Scientist: The target is a BolA family protein, with this sequence: MNLAAAIHQRLAALAPESIELLDESGQHVGHAGAASGGSHFSLVIVSAQFAGLGTLARHRKVYELLGPLMQHDIHALAIRALTPDEL

The starting binder is a nanobody, with this sequence: QVQLVESGGGMVQPGGSLRLSCAASGFRFRIQGMHWVRRAPGKGPEWVSTIGFYRNRKSYADSVEGRFTISRDNAKNTLYLQMNSLKPEDTALYYCAKEVYRANGPILEYWGQGTQVTVSS

Backbone model:
Amino acid sequence: MNLAAAIHQRLAALAPESIELLDESGQHVGHAGAASGGSHFSLVIVSAQFAGLGTLARHRKVYELLGPLMQHDIHALAIRALTPDEL
Amino acid sequence: QVQLVESGGGMVQPGGSLRLSCAASGFRFRIQGMHWVRRAPGKGPEWVSTIGFYRNRKSYADSVEGRFTISRDNAKNTLYLQMNSLKPEDTALYYCAKEVYRANGPILEYWGQGTQVTVSS
Repeated sequence: MNLAAAIHQRLAALAPESIELLDESGQHVGHAGAASGGSHFSLVIVSAQFAGLGTLARHRKVYELLGPLMQHDIHALAIRALTPDEL
Repeated sequence: QVQLVESGGGMVQPGGSLRLSCAASGFRFRIQGMHWVRRAPGKGPEWVSTIGFYRNRKSYADSVEGRFTISRDNAKNTLYLQMNSLKPEDTALYYCAKEVYRANGPILEYWGQGTQVTVSS
């Protein structure tokens, strides 16, 4: 299972209305030797379950769901966590 | 109910241009990633292009990059594909598609009827 699929699977508990997950690890194609780092992702996630939560609480919820992926596989994660009404 | 209606296809000579449109309804268009997919005769579906909903990030299949431009108008709930420098291998039925998120990630579950693009001399 690739990492993007694993991220989506773990975020399913938020019943997201939409997700925009960008794998930014390969933005610089052909950079030899420096590609040994983990994956870099940009995440926009829209879920009604974020209602009533501040930004820090929303990010914590995402980190908790990603669990070991954050420790072992994801080296950089930019998060925008929104409710449908905030867009 | 989700509805997607493609239009703007037709017959053109190689090197010609077409602009496809996709009218969307039944969902919050402005917060959905949208896609163009094509199906050439006798072939399976081929992803063409994606436009995101956050800052309208665009991506393209290698075969069309530099020739096709995806865009959206959230006020009109409409997705577009500008196709320039058309080649015979671009001949296909073109669909717009909406993502649905499942346990293993997004799938393209809702499709329109498609609009035919034919490029021949």

Where do they meet?

Colleague: The site centres on the target's strand from Glu17 to Leu22, along with Val44, Val46, Arg80 and the C-terminal residues through Leu87. The nanobody's CDR1 and CDR2 loops cover that surface, while CDR3 also reaches target helix residues His8 and Gln9. Numbering is sequential along each chain, with no antibody scheme. Every structure and outcome here is a computed view of the interface, not a laboratory measurement.

Scientist: The first trial puts glutamine in place of Tyr101 in CDR3. The tyrosine lies against target Glu17, Ser18 and Ile19, and hydrogen-bonds to the Ile19 backbone. How would you describe the impact on binding?

Colleague: Positive, according to the prediction, so the edit is kept. Glutamine still rests on target Ser18 and Ile19, but gives up Glu17 and the hydrogen bond. Those contacts don't explain the improvement.

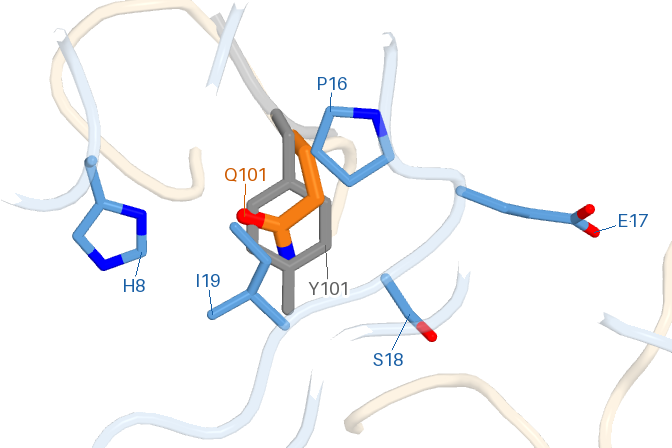
Glutamine (orange) in place of binder Tyr101 (gray), with target His8 and Pro16 to Ile19 in blue. Here and below, any dashes link polar atoms that lie close in one sampled model; the discussion ignores those that don't recur across predictions.

Scientist: Binder Arg57, in CDR2, leans on target Leu22. Should tyrosine in its place be considered a gain-of-binding edit?

Colleague: No, predicted binding is about the same, and arginine stays. Tyrosine also covers Leu22, suggesting that this contact needs no positive charge. New contacts nearby, including hydrogen bonds from binder Arg55 to target Glu20 and Ser42, bring no net benefit.

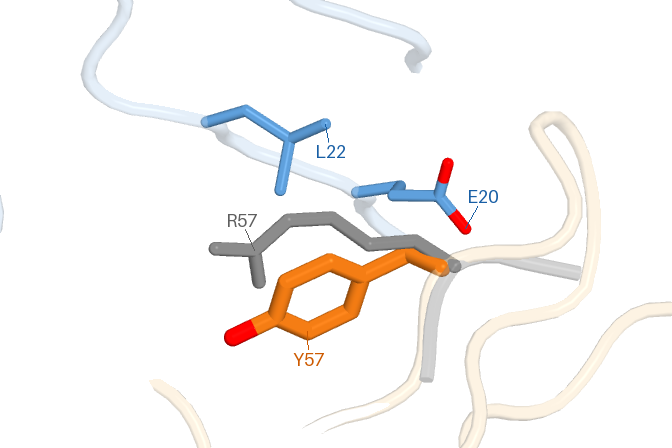
Tyrosine in place of binder Arg57, with target Glu20 and Leu22.

Scientist: Take tryptophan in place of Tyr54 in CDR2, with phenylalanine in place of Asn104 in CDR3. The tyrosine touches target Val44 and hydrogen-bonds to Arg80 and, through its backbone, Glu20. The asparagine grazes target Ala5, His8 and Gln9. Is the pair an upgrade?

Colleague: Yes, a predicted upgrade, and both edits carry forward. Tryptophan loses the hydrogen bond to target Arg80, but keeps the other contacts and adds Leu82 and Leu87. Phenylalanine meets target Met1 and Gln9. Both may bury more nonpolar surface, though neither can take the credit alone.

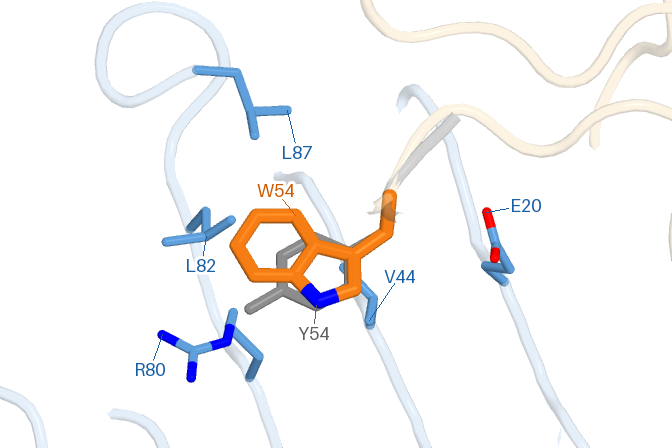
Tryptophan in place of binder Tyr54, with target Glu20, Val44, Arg80, Leu82 and Leu87.

Scientist: Binder Gly52, in CDR2, only brushes target Glu20. How does glutamate in its place affect binding?

Colleague: Very negatively, the prediction says, so glycine stays. The new side chain presses against Glu20, and putting two negative charges together in a tight space is the likely cost. Binder Gln101 also loses contact with target Ile19.

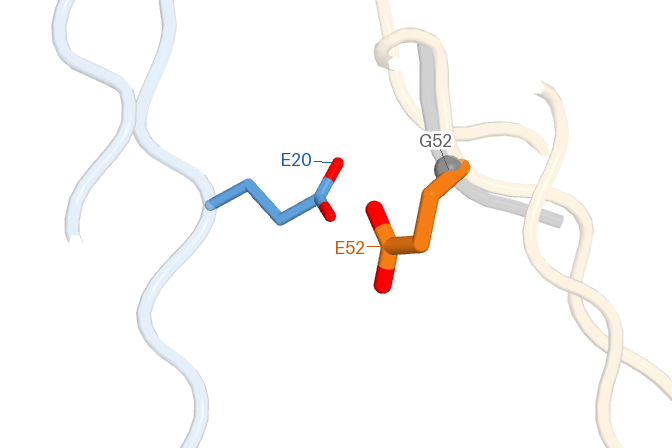
Glutamate in place of binder Gly52, with target Glu20.

Scientist: Does asparagine in place of binder Arg57, the residue on target Leu22, count as a gain of binding?

Colleague: No, it is predicted to lose binding and is dropped. Asparagine still touches Leu22 and even adds a hydrogen bond to target Glu20. Perhaps a small polar group shields the leucine less well than arginine or tyrosine does.

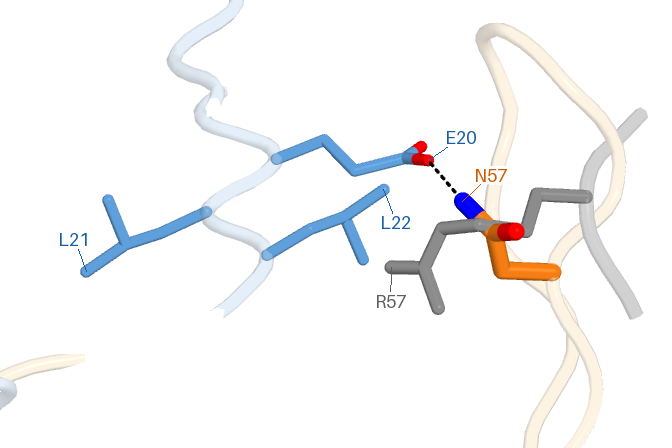
Asparagine in place of binder Arg57, with target Glu20, Leu21 and Leu22.

Scientist: Now the binder gets lysine in place of Phe53 and tryptophan in place of Gln101. The CDR2 phenylalanine contacts target Ser18, Ile19, Glu20, Val44, Val46 and Leu87, with a backbone hydrogen bond to Glu20. The glutamine touches target Ser18 and Ile19. Is this an upgrade?

Colleague: No, a large predicted downgrade, and neither edit is kept. The binder has no reliable placement, so its new contacts are unknown. A charge in the ring's largely hydrophobic seat could be responsible, but the tryptophan may contribute too.

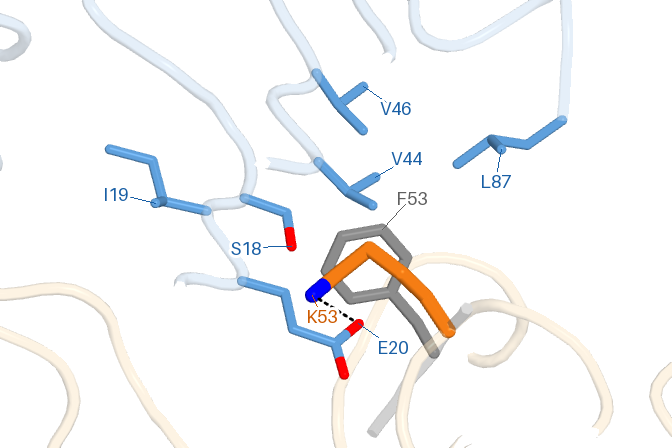
Lysine in place of binder Phe53, with target Ser18 to Glu20, Val44, Val46 and Leu87.

Scientist: Binder Gly105, in CDR3, just reaches target His8. What is the impact of threonine in its place?

Colleague: Negative, as modelled, so glycine remains. Contact with His8 is still marginal and offers no explanation. The loop may need glycine's small size or backbone freedom.

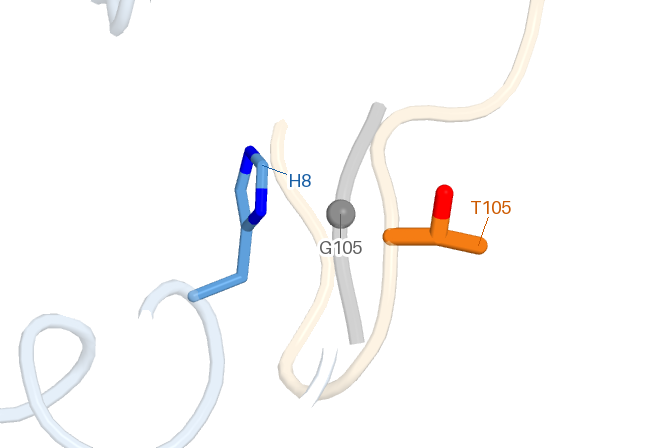
Threonine in place of binder Gly105, with target His8.

Scientist: Consider threonine in place of binder Ile31, with lysine in place of Phe53. The CDR1 isoleucine touches target Glu17 and Leu87, and its backbone bonds to Ser18. The phenylalanine sits on target Val44, Val46 and their neighbours. Is this a gain-of-binding variant?

Colleague: No, predicted binding falls sharply, and both edits are discarded. Again no dependable arrangement emerges. Both edits strip away hydrophobic surface near target Leu87. The recurring lysine is a suspect, though its effect isn't isolated.

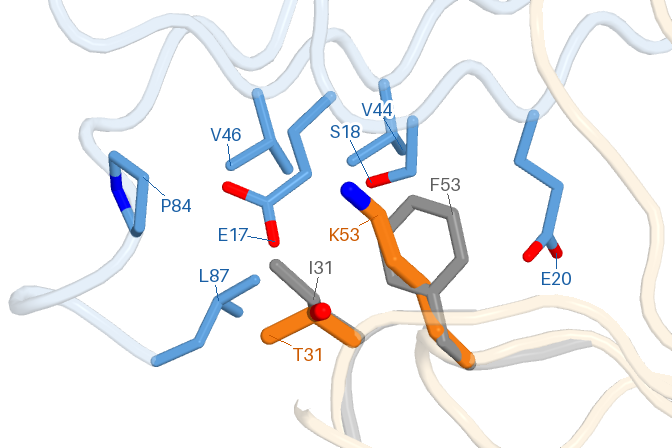
Lysine in place of binder Phe53 and threonine in place of Ile31, overlaid on the earlier design's pose, with target Glu17, Ser18, Val44, Val46 and Leu87.

Scientist: Is it an upgrade to restore tyrosine in place of binder Gln101, which touches target Ser18 and Ile19?

Colleague: No, a computed downgrade, so glutamine stays. Tyrosine regains target Glu17 and the hydrogen bond to the Ile19 backbone. As in the first trial, more contacts need not mean a better design.

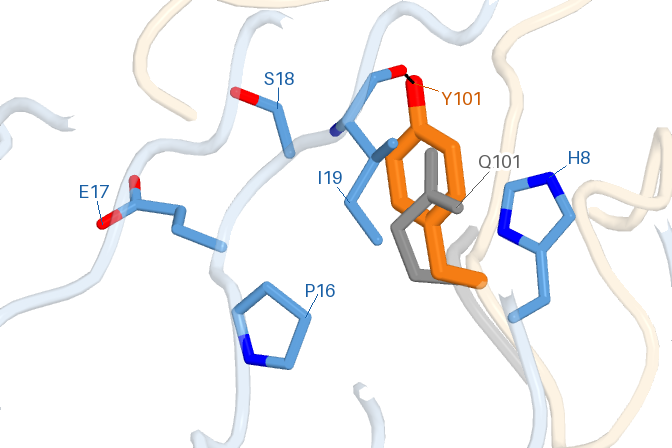
Tyrosine in place of binder Gln101, with target His8 and Pro16 to Ile19.

Scientist: What about aspartate alone in place of binder Phe53, the ring against target Val44, Val46 and Leu87? How would you describe its impact?

Colleague: Strongly negative in the prediction, and it is dropped. The binder cannot be placed with confidence. This single edit points to position 53 itself, probably because a short, charged side chain cannot cover that patch and is costly to bury.

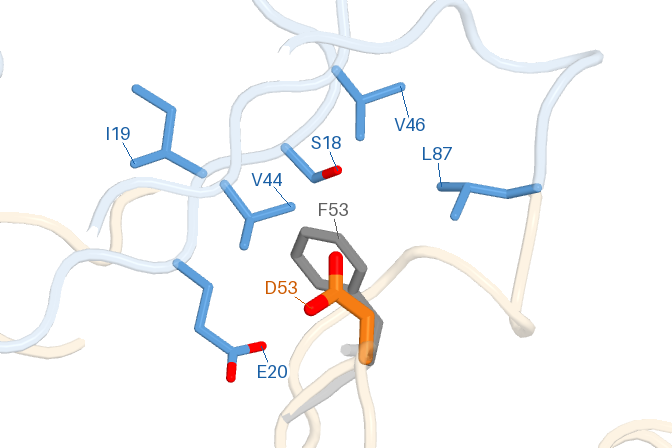
Aspartate in place of binder Phe53, overlaid on the earlier design's pose, with target Ser18 to Glu20, Val44, Val46 and Leu87.

Scientist: Binder Arg28, in CDR1, forms a salt bridge with target Glu17 and touches Pro84. Does phenylalanine in its place gain binding?

Colleague: No, it is expected to lose a great deal, so arginine stays. The ring makes no salt bridge and scarcely reaches Pro84. This acidic part of the target seems to favor a positive partner.

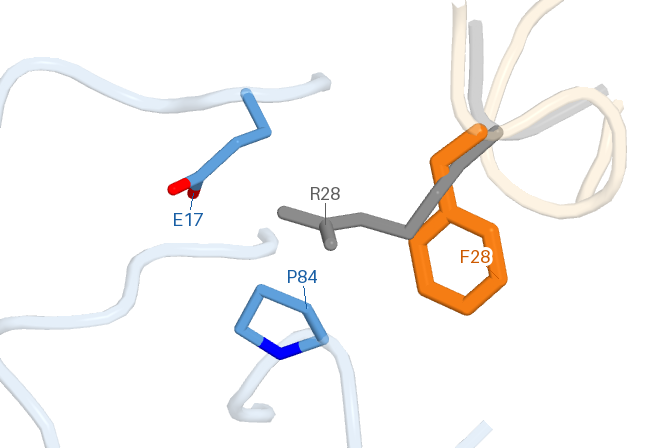
Phenylalanine in place of binder Arg28, with target Glu17 and Pro84.

Scientist: Binder Gln32, also in CDR1, hydrogen-bonds to the backbone of target Glu17. Is leucine in its place an upgrade?

Colleague: Yes, a modelled upgrade, and it joins the best design so far. Leucine loses the bond and only skims target Glu17 and Ser18, so the contacts leave the gain unexplained.

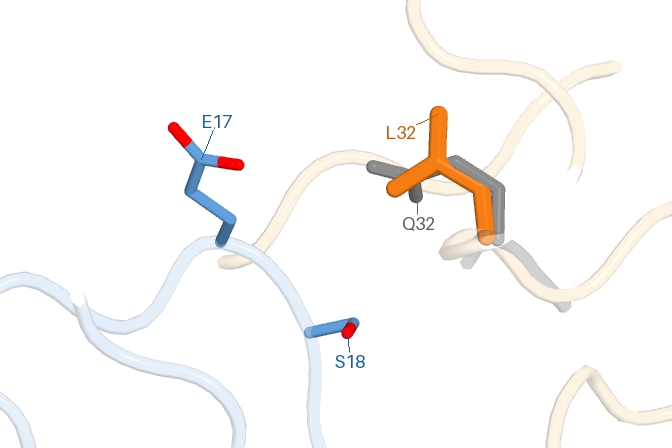
Leucine in place of binder Gln32, with target Glu17 and Ser18.

Scientist: Next come serine in place of Gly33 in CDR1 and threonine in place of Ile107 in CDR3. Neither old residue touches the target consistently. What is the impact on binding?

Colleague: Positive, by prediction, and both are kept. Serine lightly meets target Glu20, threonine makes no lasting contact, and binder Gln101 now reaches target Pro16. The benefit may come indirectly through loop shape, from either edit or both.

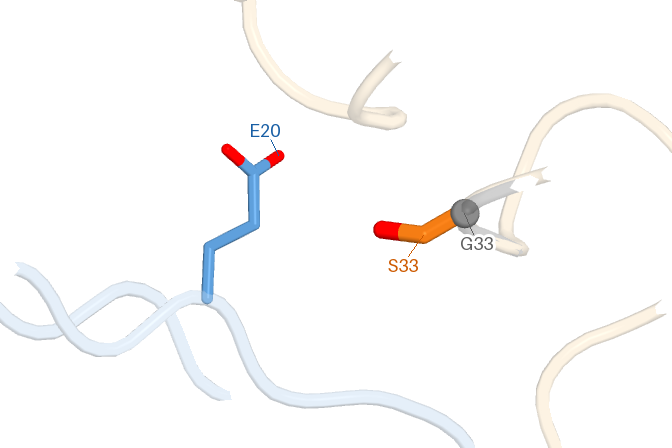
Serine in place of binder Gly33, with target Glu20.

Scientist: Binder Trp54 spans target Val44, Arg80, Leu82 and Leu87, and its backbone bonds to Glu20. Should leucine in its place be considered a gain of binding?

Colleague: No, the predicted loss is large, and tryptophan stays. Leucine keeps only the backbone bond and target Val44, while binder Arg28 switches its salt bridge from target Asp85, its partner by now, back to Glu17. Being hydrophobic is apparently not enough at position 54 without the ring's reach.

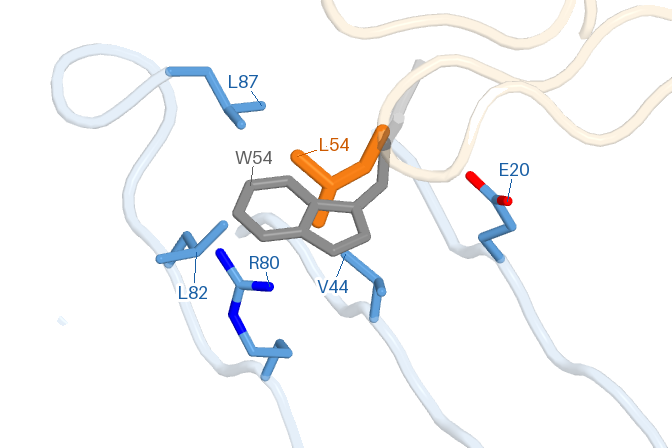
Leucine in place of binder Trp54, with target Glu20, Val44, Arg80, Leu82 and Leu87.

Scientist: Suppose tyrosine goes in place of that same Trp54, with tryptophan in place of binder Gly52, which brushes target Glu20. Is that an upgrade?

Colleague: No, a steep predicted downgrade, so neither is adopted. The new tryptophan lies against Glu20. Tyrosine touches target Val44, Arg80 and Leu82 and hydrogen-bonds to Arg80, but lacks Leu87 and the backbone bond to Glu20. Bulk at position 52 may displace the loop, although the two effects can't be separated.

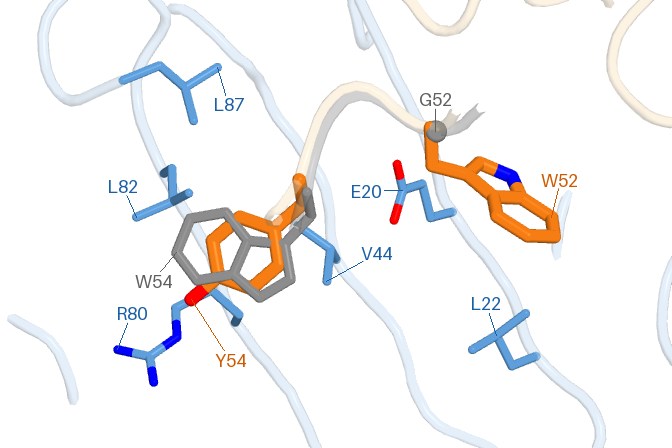
Tyrosine in place of binder Trp54 and tryptophan in place of Gly52, with target Glu20, Val44, Arg80, Leu82 and Leu87.

Scientist: How is binding affected by isoleucine in place of binder Phe53, on the target's hydrophobic patch, plus alanine in place of binder Gly105, which grazes target His8?

Colleague: Very negatively, as computed, and both are dropped. Isoleucine retains target Glu20, Val44 and Leu87 but loses Ser18, Ile19 and Val46. Binder Trp54 also loses target Leu87 and its bond to Glu20. A branched side chain probably fills the space less well than a flat ring, though alanine, still hardly touching His8, may share the blame.

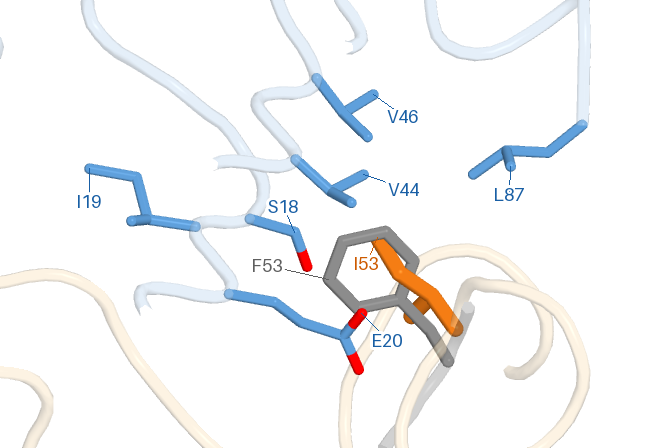
Isoleucine in place of binder Phe53, with target Ser18 to Glu20, Val44, Val46 and Leu87.

Scientist: Binder Arg30, in CDR1, hydrogen-bonds to the backbone of target Leu87. Is valine in its place a gain-of-binding edit?

Colleague: No, the predicted effect is neutral, so arginine remains. Valine makes only glancing contact with Leu87, while binder Ile31 picks up target Pro84. The hydrogen bond may be worth little, or the new contact may offset its loss.

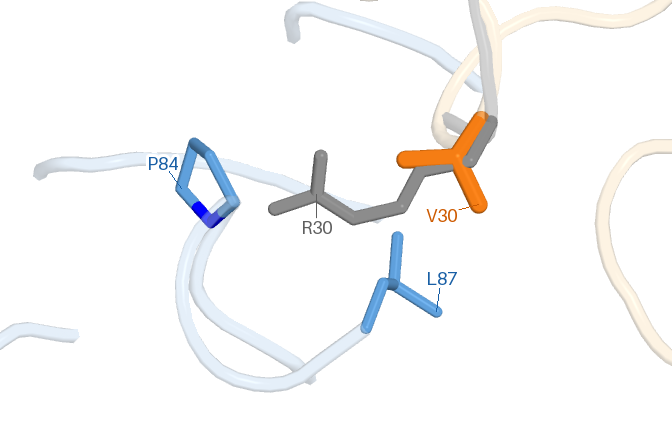
Valine in place of binder Arg30, with target Pro84 and Leu87.

Scientist: Take alanine in place of binder Ser33, which skims target Glu20, and tyrosine in place of binder Gln101, which rests on target Pro16, Ser18 and Ile19. Is this an upgrade?

Colleague: No, a large downgrade in the prediction, and neither is kept. Alanine has no stable contact. Tyrosine bonds to the target's Ile19 backbone but loses Pro16, and binder Arg28 trades target Asp85 for Glu17. Tyrosine is already disfavored alone, so this doesn't establish that the serine matters.

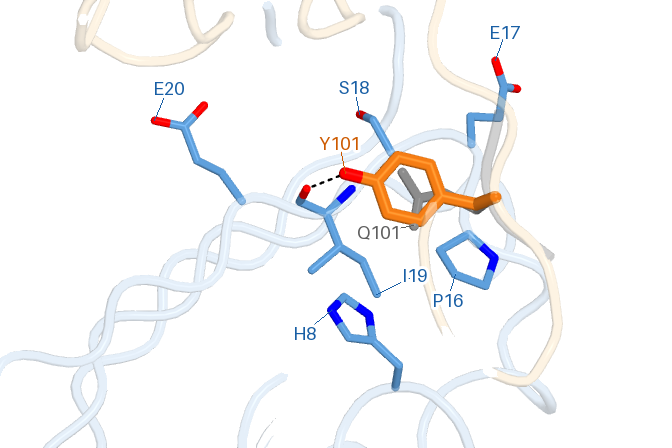
Tyrosine in place of binder Gln101, with target His8 and Pro16 to Glu20.

Scientist: How would you describe the impact of glutamine in place of binder Arg57, which leans on target Leu22?

Colleague: Negative for predicted binding, so arginine stays. Glutamine makes only faint contact with target Glu20 and Leu22. Both amides fare worse while tyrosine holds level, which suggests that Leu22 prefers a larger side chain over it.

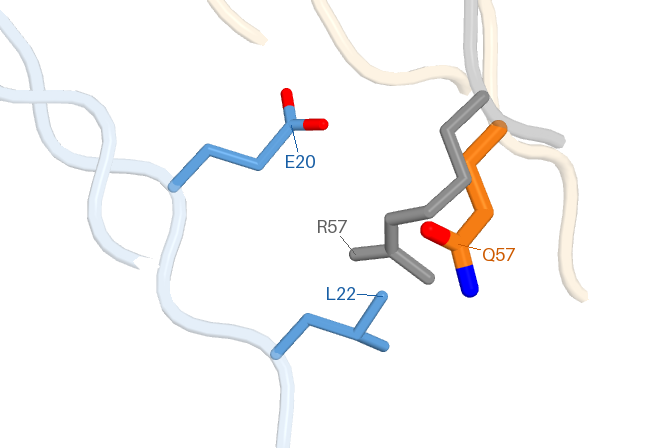
Glutamine in place of binder Arg57, with target Glu20 and Leu22.

Scientist: Which design is best overall?

Colleague: The one carrying Leu32, Ser33, Trp54, Gln101, Phe104 and Thr107. It is predicted to be far better than the start, with a confidently modelled interface. Its sequence is: QVQLVESGGGMVQPGGSLRLSCAASGFRFRILSMHWVRRAPGKGPEWVSTIGFWRNRKSYADSVEGRFTISRDNAKNTLYLQMNSLKPEDTALYYCAKEVQRAFGPTLEYWGQGTQVTVSS

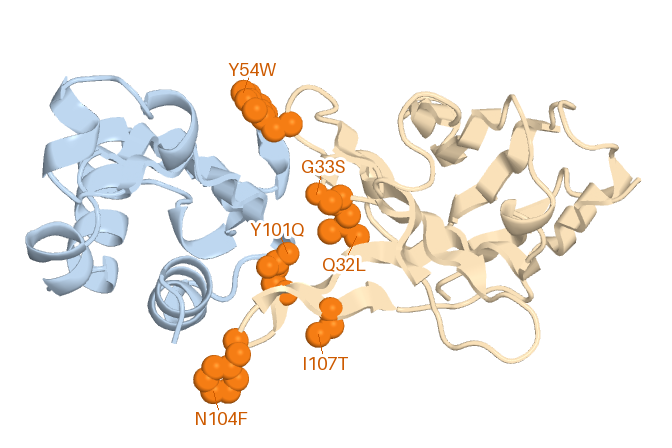
The whole final complex, with the target pale blue, the binder pale orange and side chains that differ from the start as orange spheres.

Scientist: So what does this target want from a binder?

Colleague: The predictions favor an aromatic core of binder Phe53 and Trp54, together covering target Val44, Val46, Arg80, Leu82 and Leu87, with hydrophobic binder Ile31 alongside. The backbones of these binder residues hydrogen-bond to the target strand at Ser18 and Glu20. Around that core, they favor arginine at binder position 28 to pair with target Glu17 or Asp85, a large side chain at 57 over target Leu22, and glutamine rather than tyrosine at 101.

Leucine is preferred to glutamine at binder position 32 for unclear reasons, while position 30 tolerates valine. Binder Phe104 and Pro106 meet the target helix, but Phe104, Ser33 and Thr107 have support only from paired edits.

The predictions argue against charged or smaller residues at binder position 53, leucine at 54, amides at 57, and replacing the glycines at 52 and 105, especially with an acid beside target Glu20. An added hydrogen bond is no guarantee of better predicted binding here, and keeping the hydrophobic patch covered appears to matter more.